# Tuning a nanobody against a Bacteroides BACON domain protein

The target is a BACON domain-containing protein from Bacteroides, and the sequence here may cover just one domain. The binding site spans strands carrying exposed aromatic side chains, along with the loops around them.

Target sequence: MTYLKYILLTLITCLALSSCSNEDESVNYKPEPSPFSVKVNENTTVGAAATQITATITAGTDGWWIDVPTGSWCGFNAAVTSYTIYGSGNKTITIYIAANKTGESRTQTVTFHPTFGLAPVTVTIIQGA

Starting nanobody: QVQLQESGGGLVQPGGSLRLSCTASESISSIKLVGWYRQISGKERELVARIYIKDGRTDYSDSVKGRFTITRDNTKNTVYLQMNSLKRGDTAVYYCNALFFVGRLPATIWGQGTQVTVSS

Predicted structure:
Amino acid sequence: MTYLKYILLTLITCLALSSCSNEDESVNYKPEPSPFSVKVNENTTVGAAATQITATITAGTDGWWIDVPTGSWCGFNAAVTSYTIYGSGNKTITIYIAANKTGESRTQTVTFHPTFGLAPVTVTIIQGA
Amino acid sequence: QVQLQESGGGLVQPGGSLRLSCTASESISSIKLVGWYRQISGKERELVARIYIKDGRTDYSDSVKGRFTITRDNTKNTVYLQMNSLKRGDTAVYYCNALFFVGRLPATIWGQGTQVTVSS
């Protein structure tokens, strides 16, 4: 394919023009997105004890990443010290929930980020006292 | 290939300040998330601060809130960690990490690390 030639010319031209112009939009990086959905497999309202829930991501062949705020009581490892994971395609992931020792109900959003400009999906977890 | 270069580590007295830099070899606009991690000797790496490249949101671990600030300069493909009011417990190797996509697939990359030592 001749795209390598065009990429090299585009890079040289972009350096001469004060900003990376229309060539900054890599020709091969604007594909049609796969549909993106998230299904939570358990109740998102949970009791005070440490527990876990799972969510199934449907993304075709597309990549995604998932996050909670740093230091959250929800996370992506059993110690609840992993606040970001990533992957691609269809996958079931585990959200680990630390025991609630605050004495009050608490709420955390988990954000699932697709790629290619699709809107994020949020899941809200409520943990009782 | 995206590469990350950290700099700005060093020796500082308690209460002092340092600014770390993490420079990407390619446009930072292709990166989704940049995080600063640290590894205290004998412990696992832990997330300290991160910045979401699309909207500029930041968050911090409890141990550094109010003392550390993560910022971004898109014109230099660089993310900074301003560390103020440093404590002996902040002594660690600091790494930056970037989450980005190659086409449809996610990837991460780590910098080589920069040592921060807080001692009197």

Residues are numbered sequentially along each chain, without an antibody numbering scheme. All structures here are computational predictions, and every outcome is calculated from the modelled interface rather than measured.

In the starting model, the target's W65 is surrounded by the binder's K32 and L33 from CDR1, Y52 from CDR2, and L99 and F101 from CDR3. CDR2 also makes polar contacts around target D67 and T70, while CDR3 reaches target Y86 and D62.

1. F101R greatly reduces predicted binding. In CDR3, the binder's F101 lies against target G63, W64, W65 and T115, and with arginine there the model cannot place the nanobody reliably. A flexible, charged side chain is probably a poor substitute for a flat, nonpolar ring on this surface.

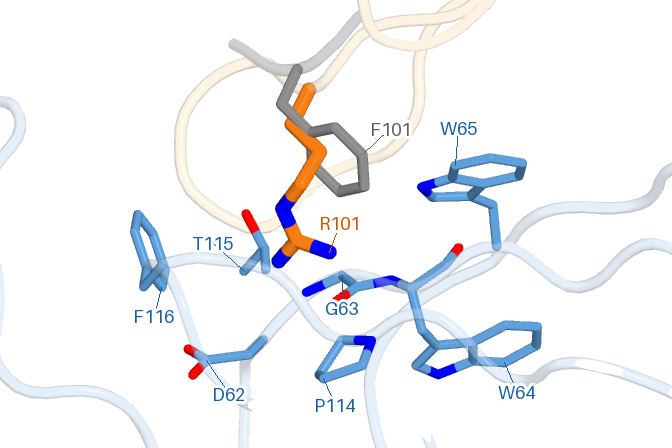
F101R overlaid on the earlier pose near target G63, W64, W65 and T115, with the old side chain gray, the new one orange and target residues blue. The close-ups each come from a single predicted structure, whose polar contacts are dashed; only those that persist from model to model count as bonds in the text.

2. F101T also ranks far worse than the starting design. Threonine is uncharged, yet no dependable pose emerges, so charge alone is unlikely to explain this position's sensitivity. Its short, branched side chain probably cannot cover the patch that phenylalanine spans between target W65 and T115.

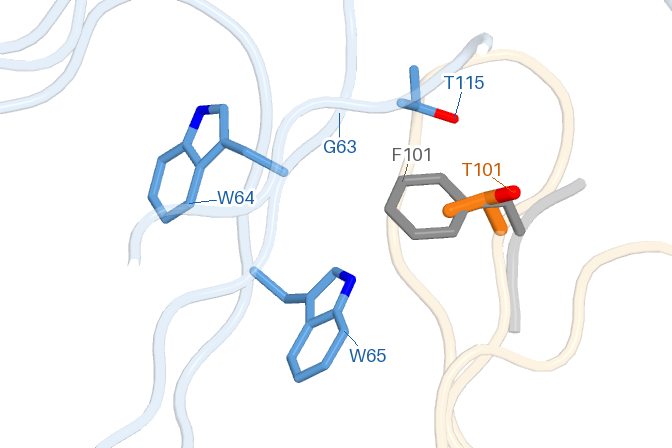
F101T overlaid on the earlier pose, with target G63, W64, W65 and T115.

3. T108E improves predicted binding. At this CDR3 position, both threonine and glutamate rest against target Y86 and hydrogen-bond to it. A carboxylate may be a better partner for the tyrosine hydroxyl, though the contacts alone do not explain the gain. Elsewhere, binder R104 loses its packing with target P31 and its hydrogen bond to the backbone of target E32. This variant becomes the best design so far.

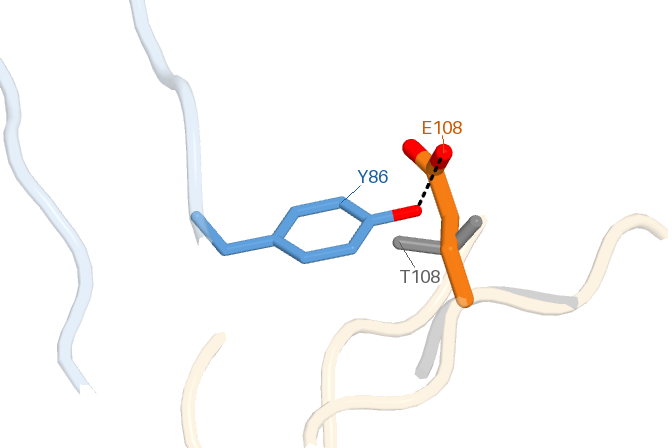
T108E beside target Y86, with the earlier binder overlaid on the new pose.

4. F101R, now alongside E108, underperforms badly in silico. The phenylalanine's contacts with target G63, W64, W65 and T115 give way to an uncertain placement of the binder. The gain from E108 evidently does not make the ring dispensable.

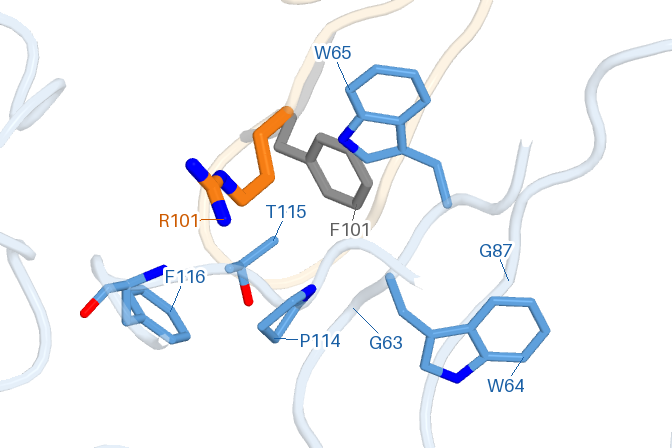
F101R on the earlier pose, among target G63, W64, W65, G87 and T115.

5. K32L makes predicted binding weaker. The binder's lysine, in CDR1, leans on target W65, while the leucine variant has no well-defined pose. Lysine can lay its slender chain along an aromatic ring and keep its charged tip in water, an arrangement that branched leucine may be unable to copy.

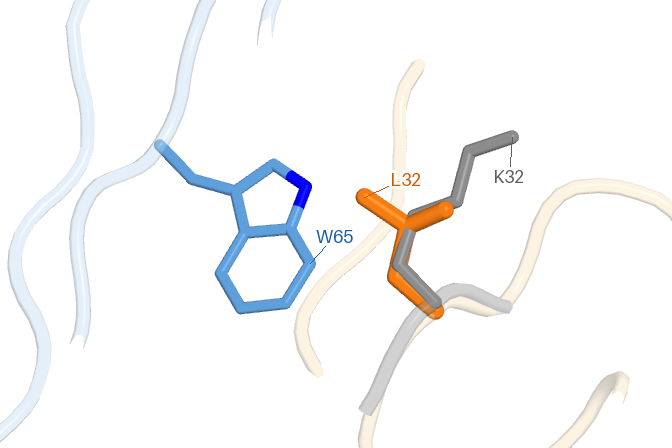
K32L next to target W65.

6. With F101Y, the nanobody is far less likely to bind, by the model. Tyrosine adds only a hydroxyl to the ring that sits on target G63, W64, W65 and T115, yet the placement becomes unreliable. Taken with arginine and threonine, this suggests a closely fitted, nonpolar spot where being aromatic is not enough.

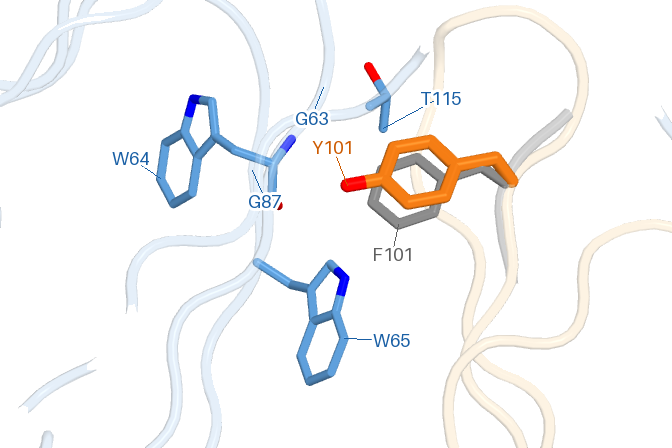
F101Y on the earlier pose, with target G63, W64, W65, G87 and T115.

7. R50Q sharply reduces predicted binding. In the best design so far, this CDR2 arginine forms a salt bridge with target D67 and hydrogen-bonds to target T70, T84 and the backbone of V68 and Y83. Glutamine yields no trustworthy pose, probably because it lacks the reach and charge to hold that network together.

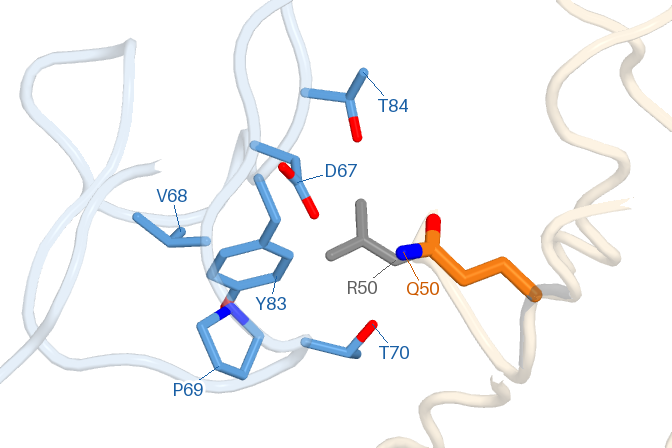
R50Q overlaid on the earlier pose near target D67, V68, T70, Y83 and T84.

8. D59R ranks far worse. The binder's D59, also in CDR2, nestles against target T70 and hydrogen-bonds to both its side chain and its backbone. Arginine replaces a compact hydrogen-bond acceptor with a long donor of opposite charge, which may be why the model no longer settles on a pose.

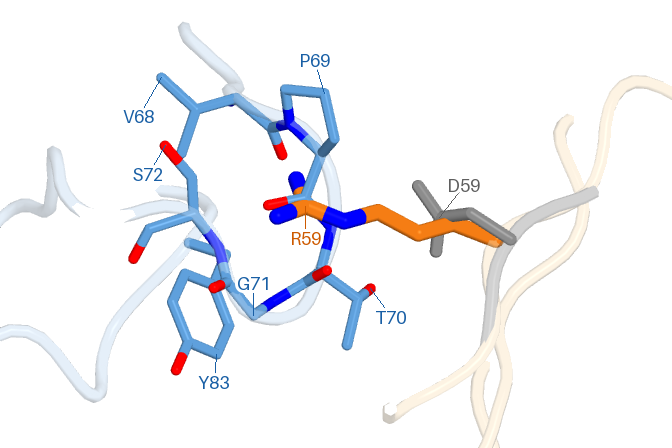
D59R on the earlier pose, beside target V68 through S72 and Y83.

9. E108V leaves predicted binding about unchanged. Valine still touches target Y86 but cannot hydrogen-bond to it. The pose shifts, and binder P106 picks up a contact with target G63. The hydrogen bond therefore seems dispensable, perhaps because packing compensates. With no clear gain, the best design so far keeps E108.

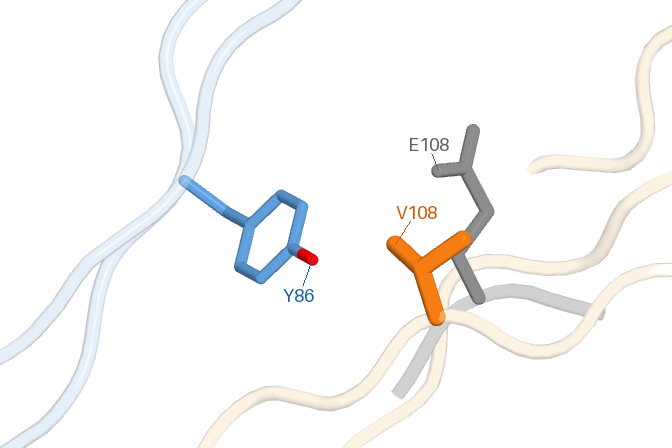
E108V beside target Y86.

10. Predicted binding is much weaker with L99W. In CDR3, the binder's leucine touches both W65 and Y86 of the target, whereas tryptophan leaves the complex without a convincing arrangement. The much larger side chain probably crowds the space between these aromatic residues.

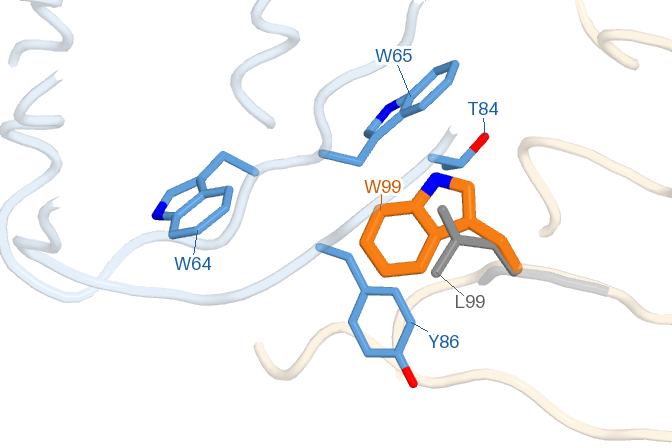
L99W overlaid on the earlier pose, with target W64, W65, T84 and Y86.

11. S30N outperforms the best design so far in silico. Neither serine nor asparagine at this CDR1 position makes a lasting contact with the target. The pose shifts, and binder R104 regains its hydrogen bond to the backbone of target E32 while losing contact with target T61. The benefit may be indirect, perhaps through loop shape, but the contacts do not establish a cause. N30 is carried forward with E108.

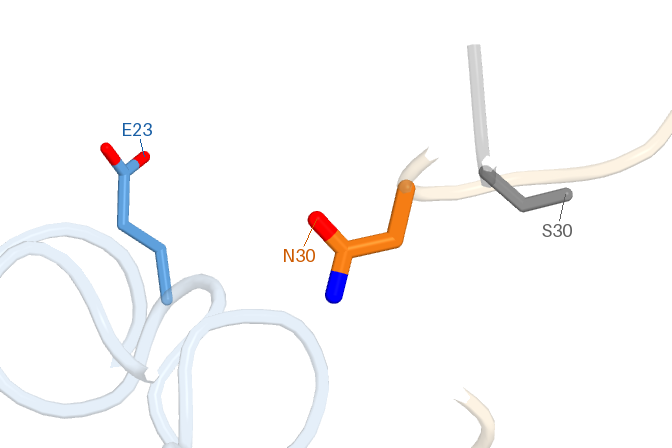
S30N shown with target E23.

12. K32F greatly reduces predicted binding. Phenylalanine lies against target W65 as lysine did, but binder L99 loses its own contact with that tryptophan. The binder's R50 and R104 also lose hydrogen bonds to the target backbone, at Y83 and E32 respectively. A new salt bridge from binder R57 to target D67 does not make up the difference. As with leucine, a more hydrophobic side chain seems to fit less well than lysine, here disturbing its neighbors.

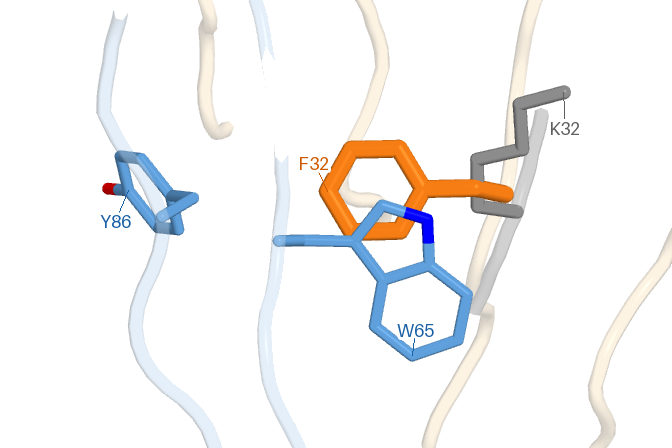
K32F with target W65 and Y86.

13. F101R, in the design carrying N30 and E108, again ranks far worse. Phenylalanine here covers target G63, W64 and W65, and the arginine variant cannot be placed with confidence. The shifted pose appears just as dependent on the ring.

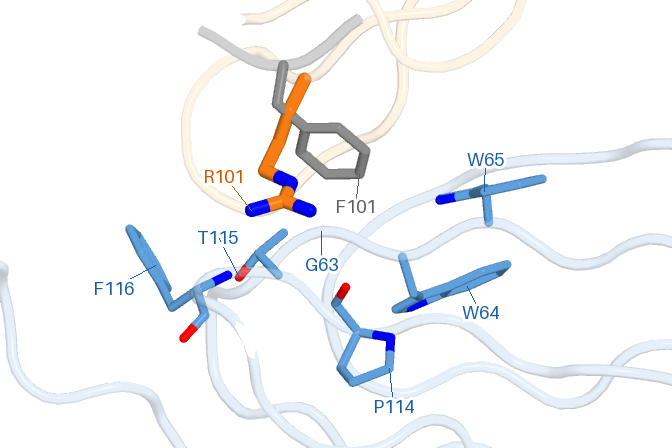
F101R on the earlier pose, near target G63 through W65 and P114 through F116.

14. Predicted binding is stronger with R104Y. The CDR3 arginine touched target D62 and F116, with a salt bridge to D62 and a hydrogen bond to the E32 backbone. Tyrosine gives up those polar links but packs more broadly, against target K30, E32, P33, D62, T115 and F116. The backbone-to-backbone hydrogen bond with target G63 survives, and binder P106 now touches G63 too. The wider packing plausibly outweighs a salt bridge for which water competes. Y104 joins the best design so far.

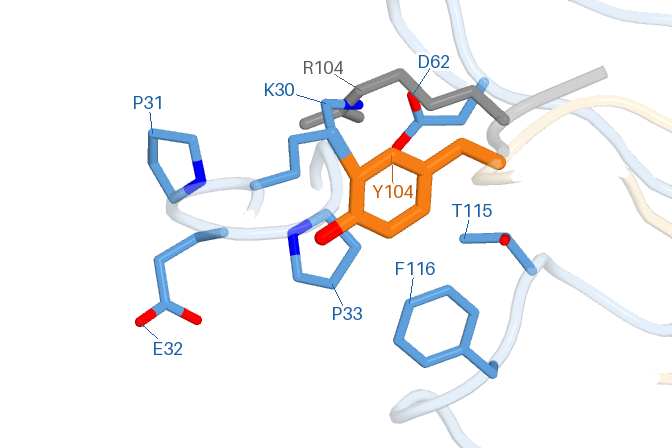
R104Y among target K30, P31, E32, P33, D62, T115 and F116.

15. K32F, now alongside Y104, underperforms by a wide margin in silico. The new ring keeps lysine's contact with target W65, but binder L33 and L99 both lose theirs, and binder P106 comes away from target G63. The salt bridge between binder R57 and target D67 reappears without rescuing the variant. Phenylalanine seems to claim W65 at the expense of the residues around it.

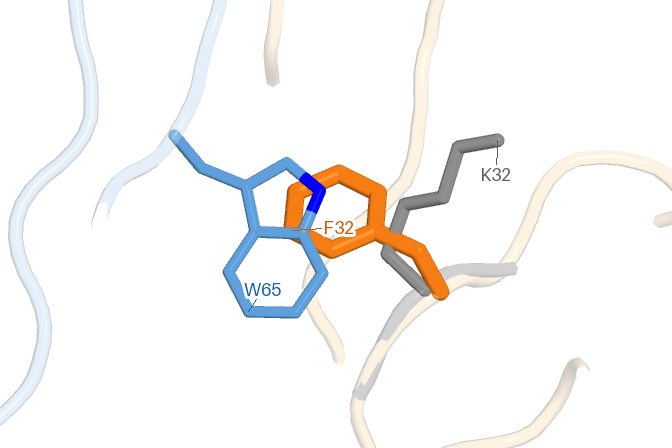
K32F beside target W65, with the earlier binder overlaid on the new pose.

16. F101R makes the Y104 design far less likely to bind, by the model. Once phenylalanine is taken off target G63, W64, W65 and T115, no reliable pose remains. Even the broader packing nearby apparently cannot replace it.

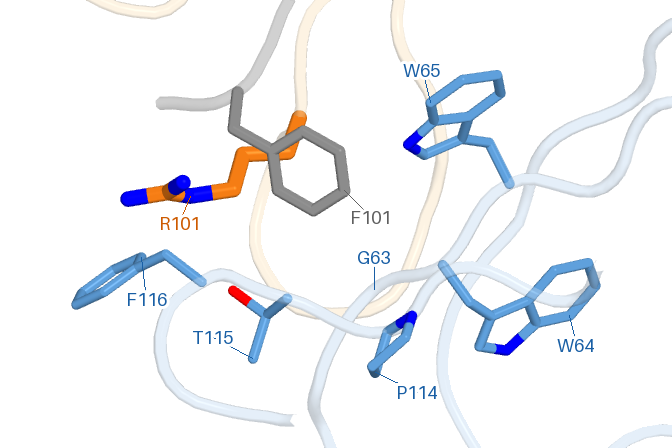
F101R overlaid on the earlier pose, with target G63, W64, W65, P114, T115 and F116.

The best design overall is S30N + R104Y + T108E. It ranks far better than the starting nanobody, and its interface is predicted with confidence.

Final nanobody: QVQLQESGGGLVQPGGSLRLSCTASESISNIKLVGWYRQISGKERELVARIYIKDGRTDYSDSVKGRFTITRDNTKNTVYLQMNSLKRGDTAVYYCNALFFVGYLPAEIWGQGTQVTVSS

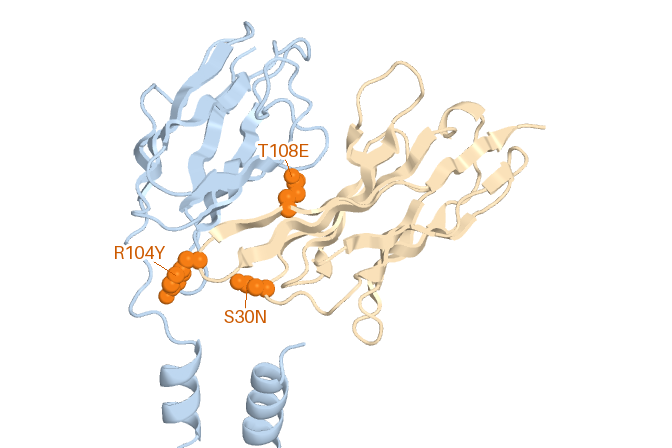
The final complex, with the target pale blue, the binder pale orange and the side chains from S30N + R104Y + T108E as orange spheres.

The predictions favor a binder that fits closely around the target's W65 and Y86. That means phenylalanine at binder position 101, leucine at 99 and slender lysine at 32, with L33, Y52 and P106 adding contacts that no swap tested. Beside this core, they favor the long, positive R50 and the short, acidic D59 for hydrogen bonding around target V68, T70 and T84. The salt bridge from R50 to target D67 is absent from the final model, so it may not be arginine's main contribution.

The edges offer more freedom. Binder position 104 does better with tyrosine spread across the target's loops than with arginine. Position 108 accepts glutamate or valine against target Y86, and asparagine at 30 helps without a steady contact. The predictions argue against replacing F101, even with tyrosine, enlarging L99 to tryptophan, making K32 hydrophobic, trimming R50 to glutamine or reversing the charge of D59.